# Designing a nanobody against a bacterial nuclease-domain protein

The target is a bacterial Phage-Barnase-EndoU-ColicinE5/D-RelE like nuclease 3 domain-containing protein.

Target sequence: MKMIYSIHHIPIRITDERLYHIISNHPELQNMDDEIEKTLTDPDLIQEGDFGELLAIRLYPKTPITENKYLVVVYKETKQDGFIITAYYTSMFSKRRKVIWKR

Starting nanobody, numbered sequentially rather than by an antibody scheme: QVQLVESGGGLVQPGGSLRLSCAASGSTSSLNSMGWYRQAPGEQRESVASMSREGYTYYADSVKGRFTISRDNAKNTVALQMNSLKPEDTAVYYCHAGSYSDYGYPDYWGQGTQVTVSS

All structures and binding outcomes here are computed predictions, not measurements.

## 1. Y103S and D107F

Both changes lie in the binder's CDR3. Y103 hydrogen-bonds to the target's E53 and D50 backbone and packs against E53, L55, V74, Y88 and R97, while D107 hydrogen-bonds to target N25.

The mutant ranks far lower than the starting design, and no reliable binding pose emerges. Losing the well-embedded tyrosine is a plausible cause, but the pair cannot be separated here.

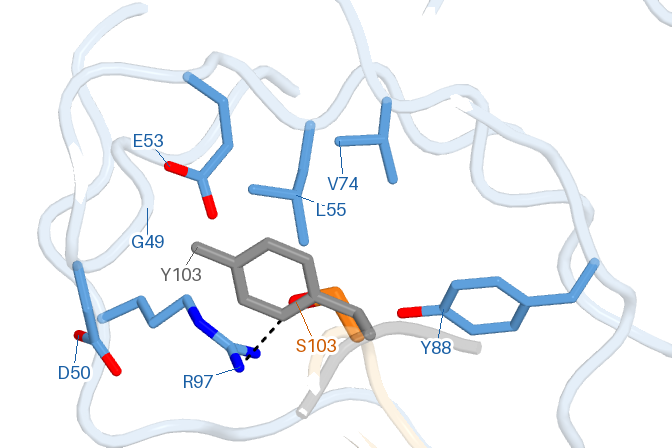
Y103S beside target E53, L55, V74, Y88 and R97, with the old side chain gray, the new one orange and target residues blue. Here and below, any dashes link polar atoms that lie close in one sampled model; the text goes by what most predictions agree on, which may be fewer bonds.

## 2. Y56S and T57N

In CDR2, Y56 rests against target P27, E28 and P64 and hydrogen-bonds to the P64 backbone. T57 bonds through its own backbone to target Q30.

This pair ranks lower. N57 keeps the backbone bond, but S56 no longer reaches P64, and binder S101 and Y103 each lose a contact. Aromatic rings pack well against proline, so the missing ring is the likelier culprit.

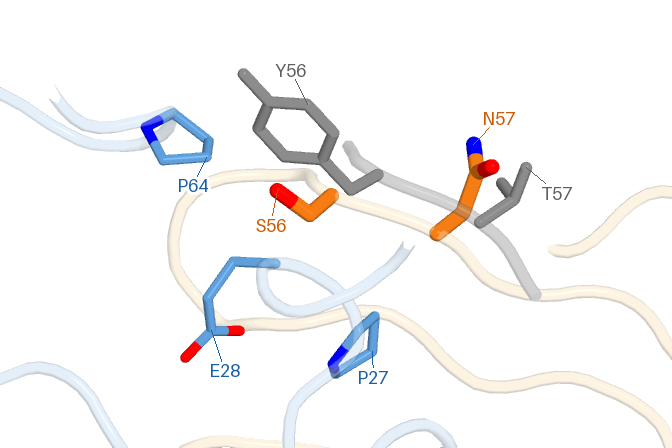
Y56S and T57N near target P27, E28 and P64.

## 3. Y56D and S101K

The tyrosine spanning target P27, E28 and P64 becomes aspartate, and CDR3's S101, which touches target Y88, becomes lysine.

Again the mutant ranks lower. K101 still meets Y88, whereas D56 loses P64 and brings a negative charge close to E28. Binder E54 no longer sits close to that same glutamate. Lost packing and repulsion may both contribute, though the lysine could share the blame.

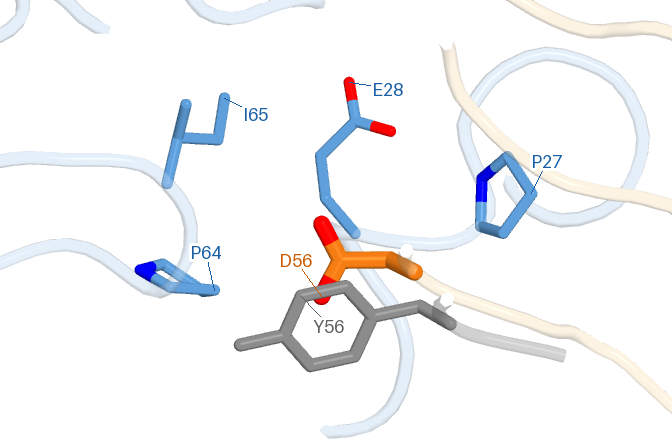
Y56D with target P27, E28, P64 and I65.

## 4. Y103S

Here the only change is at Y103, whose ring lies among target L55, V74, Y88 and R97, with hydrogen bonds to D50 and E53.

The result ranks far lower, with no dependable pose. This change alone is enough to account for mutant 1. Tyrosine probably suits the site by combining a broad ring for the hydrophobic surface with a hydroxyl for the polar edge, which serine is too short to do.

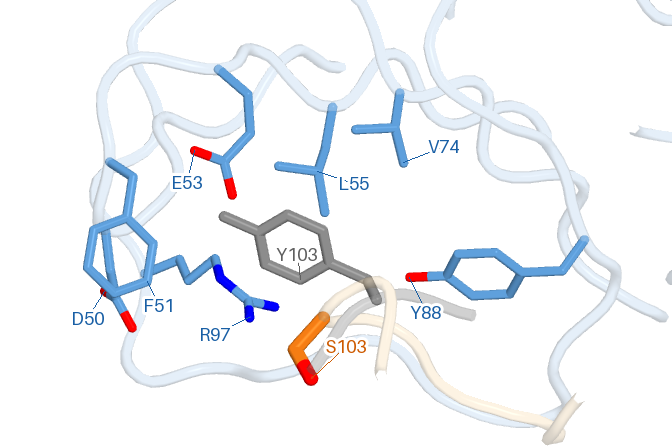
Y103S among target D50, F51, E53, L55, V74, Y88 and R97.

## 5. S33R

CDR1's S33 sits against N25 in a target helix and hydrogen-bonds to its backbone.

With arginine here, the design ranks far lower and cannot be placed convincingly on the target. A serine bonding to backbone implies a close approach, which probably leaves little room for a larger side chain.

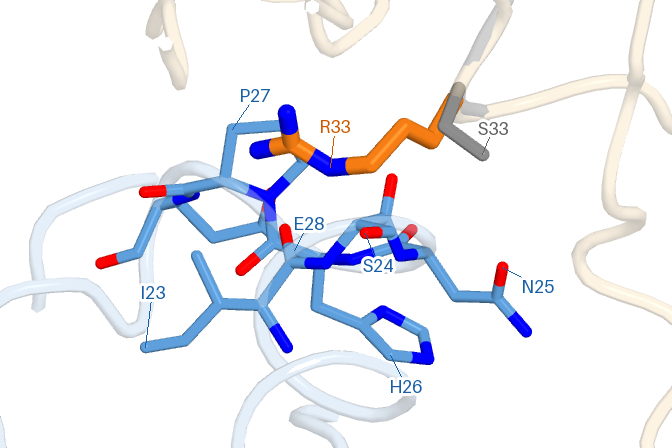
S33R, laid onto the earlier design's pose, beside target residues I23 to E28.

## 6. Y56D and H96S

Aspartate replaces Y56, the partner of target P27, E28 and P64. Serine replaces CDR3's H96, which only grazes target N25.

The mutant ranks far lower and lacks a credible pose. It fares worse than mutant 3, which also carries Y56D. H96 may support the shape of the binder's loop, although its slight target contact does not explain the difference.

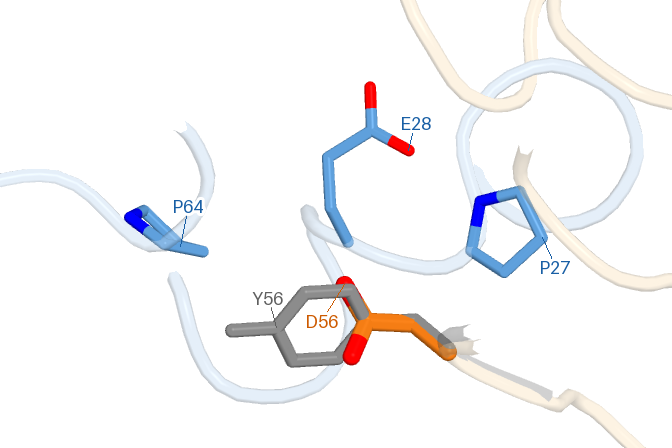
Y56D, laid onto the earlier design's pose, near target P27, E28 and P64.

## 7. Y58H and D107T

CDR2's Y58 packs against target I23 and Q30, and CDR3's D107 bonds to target N25.

The design ranks lower, and the binder shifts. H58 now meets Y20, I23 and S24, while T107 has no lasting contact. Binder Y37 and Y103 gain bonds to N25 and R97, respectively, but contacts with target P27, Y88 and the D50 backbone are lost. The rearranged interface seems a poorer fit, and either change could be responsible.

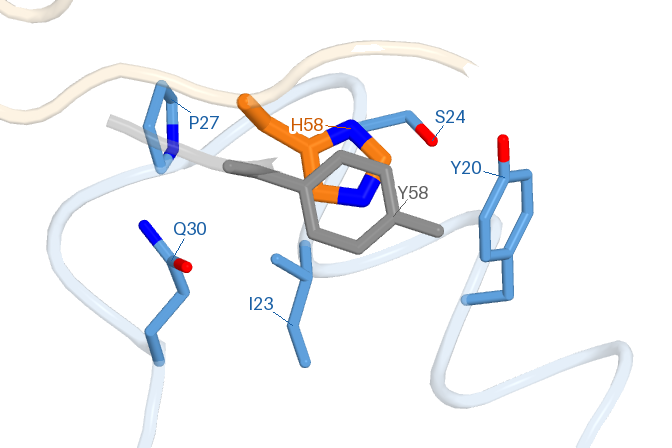
Y58H with target Y20, I23, S24, P27 and Q30.

## 8. N32T and S50Q

CDR1's N32 hydrogen-bonds to target E28 and the N25 backbone. CDR2's S50 lies against target S24 and bonds to its backbone.

Together the changes rank far lower, leaving no trustworthy pose. Threonine may not bridge both of asparagine's partners, and glutamine may be too long to fit against the helix.

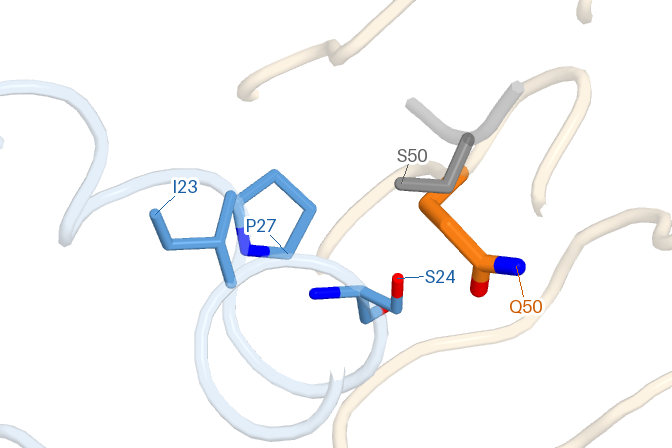
S50Q beside target I23, S24 and P27.

## 9. S50L and D107S

These changes replace the binder's S50, bonded to the target's S24 backbone, and D107, bonded to target N25.

This mutant also ranks far lower, and its placement is uncertain. Leucine adds bulk and has no hydroxyl, so crowding at position 50 is a reasonable suspicion, though D107S may contribute.

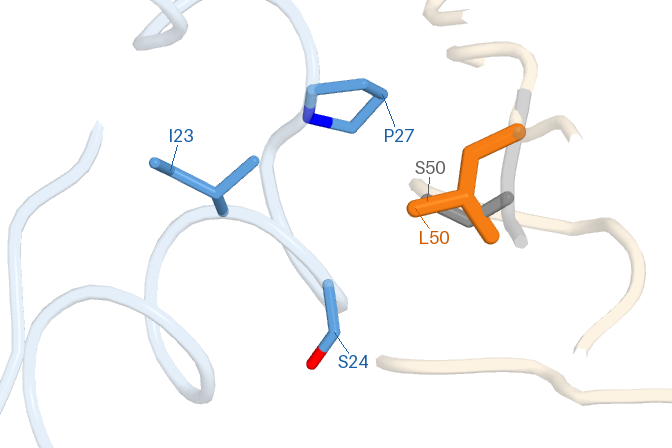
S50L next to target I23, S24 and P27.

## 10. Y100R

CDR3's Y100 makes only glancing contact with target H26 and Y88.

The mutant ranks higher and becomes the best design so far. R100 brushes the same residues and Y89, while binder D102 gains packing against Y88. These small differences do not clearly explain the gain, though replacing the ring may let the loop settle better.

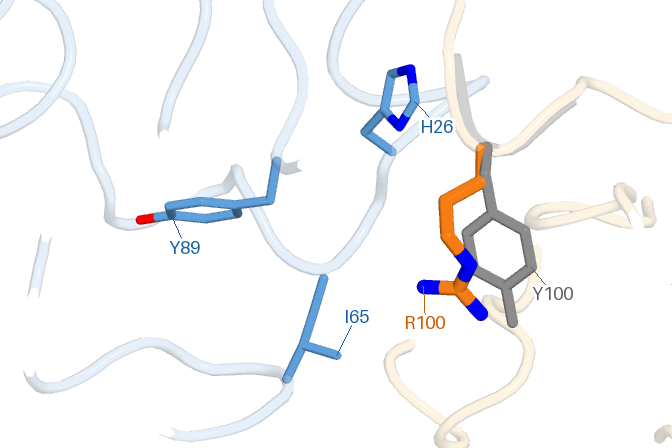
Y100R with target H26, I65 and Y89.

## 11. S50K and D102L

On the Y100R design, S50 bonds to the target's S24 backbone. CDR3's D102 hydrogen-bonds to target H26 and T86 and packs against both and Y88.

The pair ranks far lower than the best design so far and yields no reliable pose. Lysine may crowd the helix, and leucine cannot make aspartate's hydrogen bonds. Either could be enough.

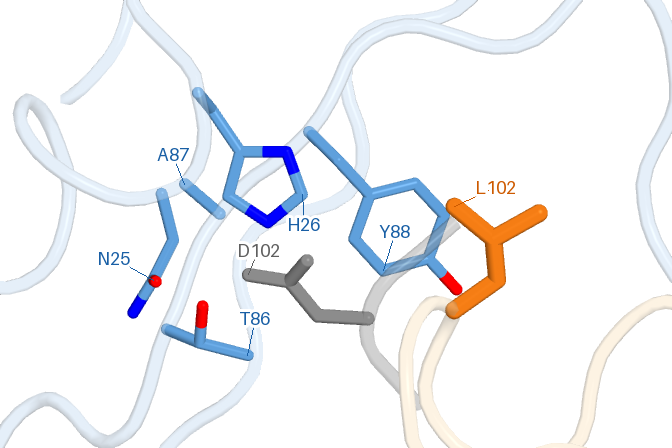
D102L near target N25, H26, T86, A87 and Y88.

## 12. Y58I

In the best design so far, binder Y58 covers target I23, P27 and Q30.

Isoleucine ranks about the same and is not kept. It packs against Y20, I23 and P27, and binder A60 gains a backbone bond to Y20, while the D102–Y88 contact and D107–N25 bond disappear. Hydrophobic coverage of this helix appears sufficient without a ring.

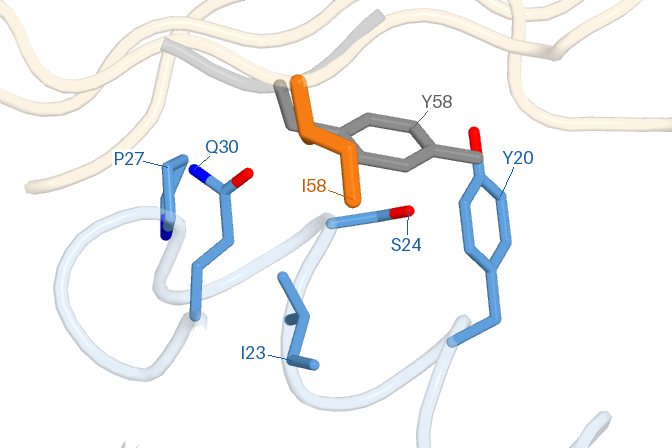
Y58I against target Y20, I23, S24, P27 and Q30.

## 13. R100M

Methionine replaces the binder's R100, which lightly touches target H26, Y88 and Y89.

The ranking is essentially unchanged, so arginine stays. M100 makes the same faint contacts, and binder Y58 gains packing against Y20. Since a neutral side chain does as well, positive charge is unlikely to explain the gain from Y100R.

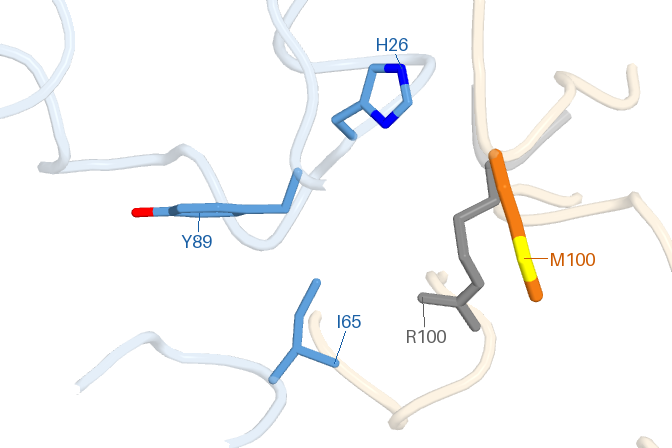
R100M with target H26, I65 and Y89.

## 14. E54Y and S101N

CDR2's E54 packs against target I65 but lies near the similarly charged E28. CDR3's S101 touches target Y88.

This mutant ranks higher and, with R100 retained, becomes the best design so far. Y54 packs against both E28 and I65, and N101 adds a hydrogen bond to Y88, though binder D102 loses its contact there. Relieved repulsion, broader packing and the new bond could all help, and neither change can be credited alone.

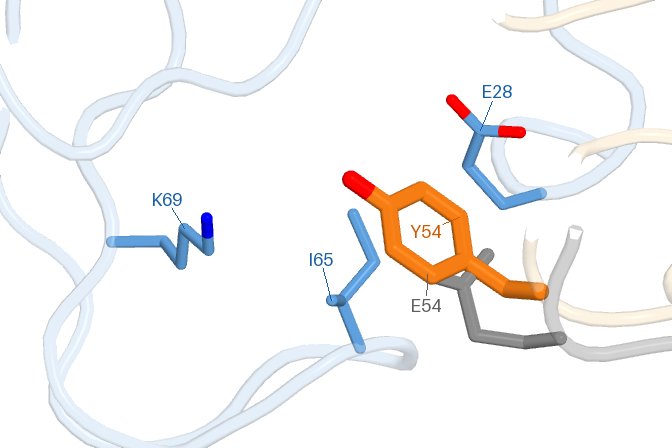
E54Y beside target E28, I65 and K69.

## 15. D102W

The binder's D102 packs against and hydrogen-bonds to target H26 and T86.

Tryptophan ranks lower. It bonds to E53 and packs against E53, V74, I85, T86 and Y88, but loses H26. Binder Y103 trades L55 and V74 for D50 and F51, N101 loses its Y88 bond, and Y37 gains one to S24. The large ring apparently intrudes on Y103's site, so a wider reach need not mean a better fit.

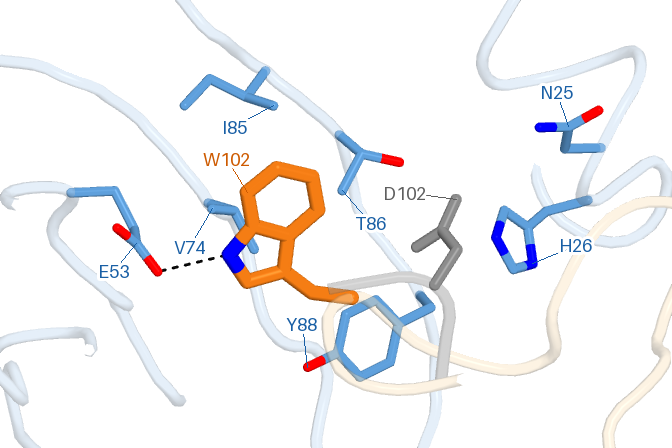
D102W among target N25, H26, E53, V74, I85, T86 and Y88.

## 16. Y59F

Y59, in CDR2, has no persistent contact with the target.

The mutant ranks level with the best design so far and is not adopted. F59 also stays clear of the target, so the hydroxyl seems to matter little to predicted binding.

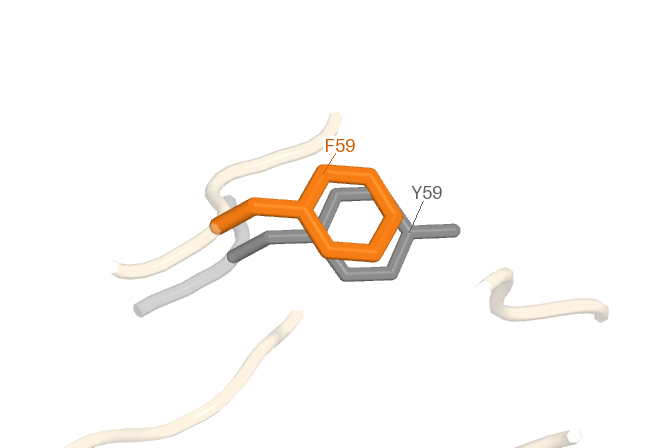
Y59F, with no target residue close enough to be drawn.

## 17. R100K

Lysine takes the place of binder R100, which now only skims target H26 and Y88.

There is no appreciable move in rank, and arginine remains. K100 skims the same pair. Arginine, methionine and lysine thus look interchangeable, suggesting that a flexible side chain suits this peripheral position better than tyrosine.

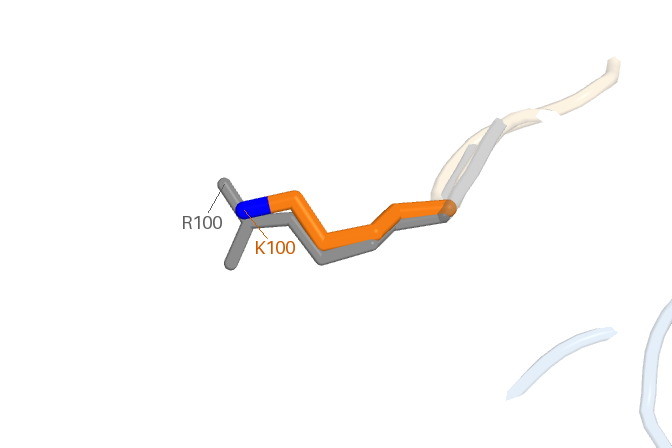
R100K, with no target residue near enough to be shown.

## 18. D102N and D107H

Two CDR3 aspartates change: D102, bonded to target H26 and T86, and D107, bonded to target N25.

The mutant ranks far lower. N102 merely brushes T86 and Y88, H107 grazes H21 and N25, and binder N101 loses its bond to Y88. Asparagine is close to aspartate in size, hinting that the carboxylate itself matters at 102, but D107H prevents a firm conclusion.

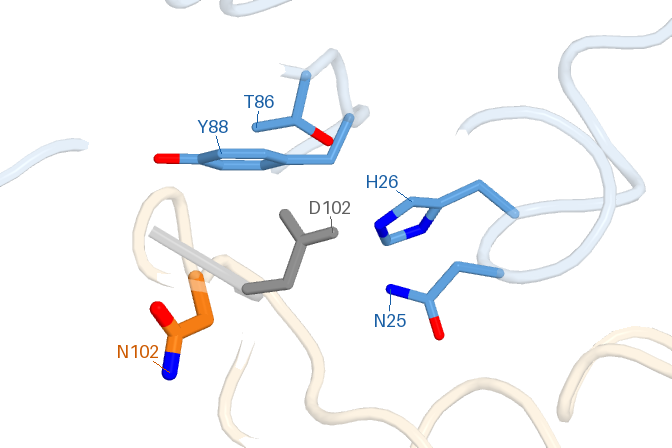
D102N with target N25, H26, T86 and Y88.

## 19. S33I

Isoleucine replaces the binder's S33, which nestles against target N25 and bonds to its backbone.

It ranks far lower, with no convincing pose. Both a long charged residue and a branched hydrophobic one have now been rejected here, which points to a need for small size, a hydroxyl, or both.

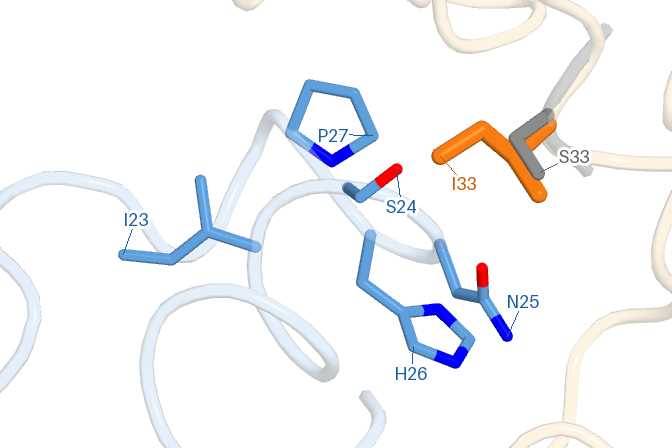
S33I, laid onto the earlier design's pose, beside target residues I23 to P27.

## What the predictions favor

The best design overall is mutant 14, carrying E54Y, Y100R and S101N. It ranks far higher than the start, and its predicted interface is moderately confident.

Final sequence: QVQLVESGGGLVQPGGSLRLSCAASGSTSSLNSMGWYRQAPGEQRESVASMSRYGYTYYADSVKGRFTISRDNAKNTVALQMNSLKPEDTAVYYCHAGSRNDYGYPDYWGQGTQVTVSS

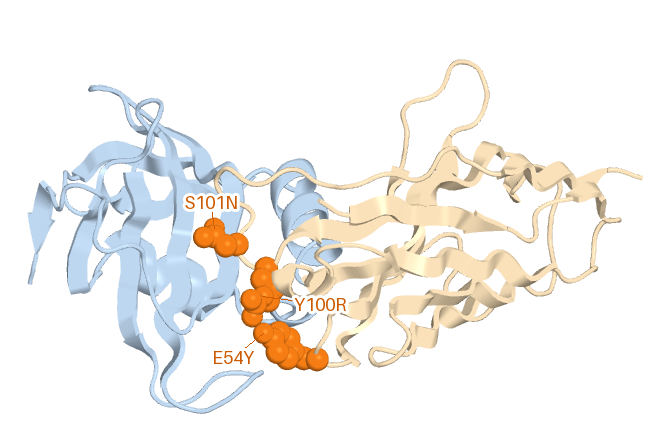
The whole final complex, with the target pale blue, the binder pale orange and side chains that differ from the start as orange spheres.

In CDR3, the predictions favor tyrosine at binder position 103, covering target L55, V74 and Y88 and bonding to D50 and E53. Beside it, they favor aspartate at 102 for target H26 and T86, and a flexible residue at 100.

Against the target's S24 and N25, they favor small hydrogen-bonding side chains: serine at binder position 33 and, on evidence from paired changes only, at 50. N32 and D107 also bond to this region, although neither is tested alone and the D107 bond can vanish without a net cost.

In CDR2, the favored design keeps Y56 against target P27 and P64, with tyrosine or isoleucine at 58 over I23. Y54, packed against target E28 and I65, and N101, bonded to Y88, are supported as a pair.

The predictions argue against shrinking Y103 or Y56, adding bulk at binder positions 33, 50 or 102, and, more tentatively, placing acidic side chains beside the target's E28.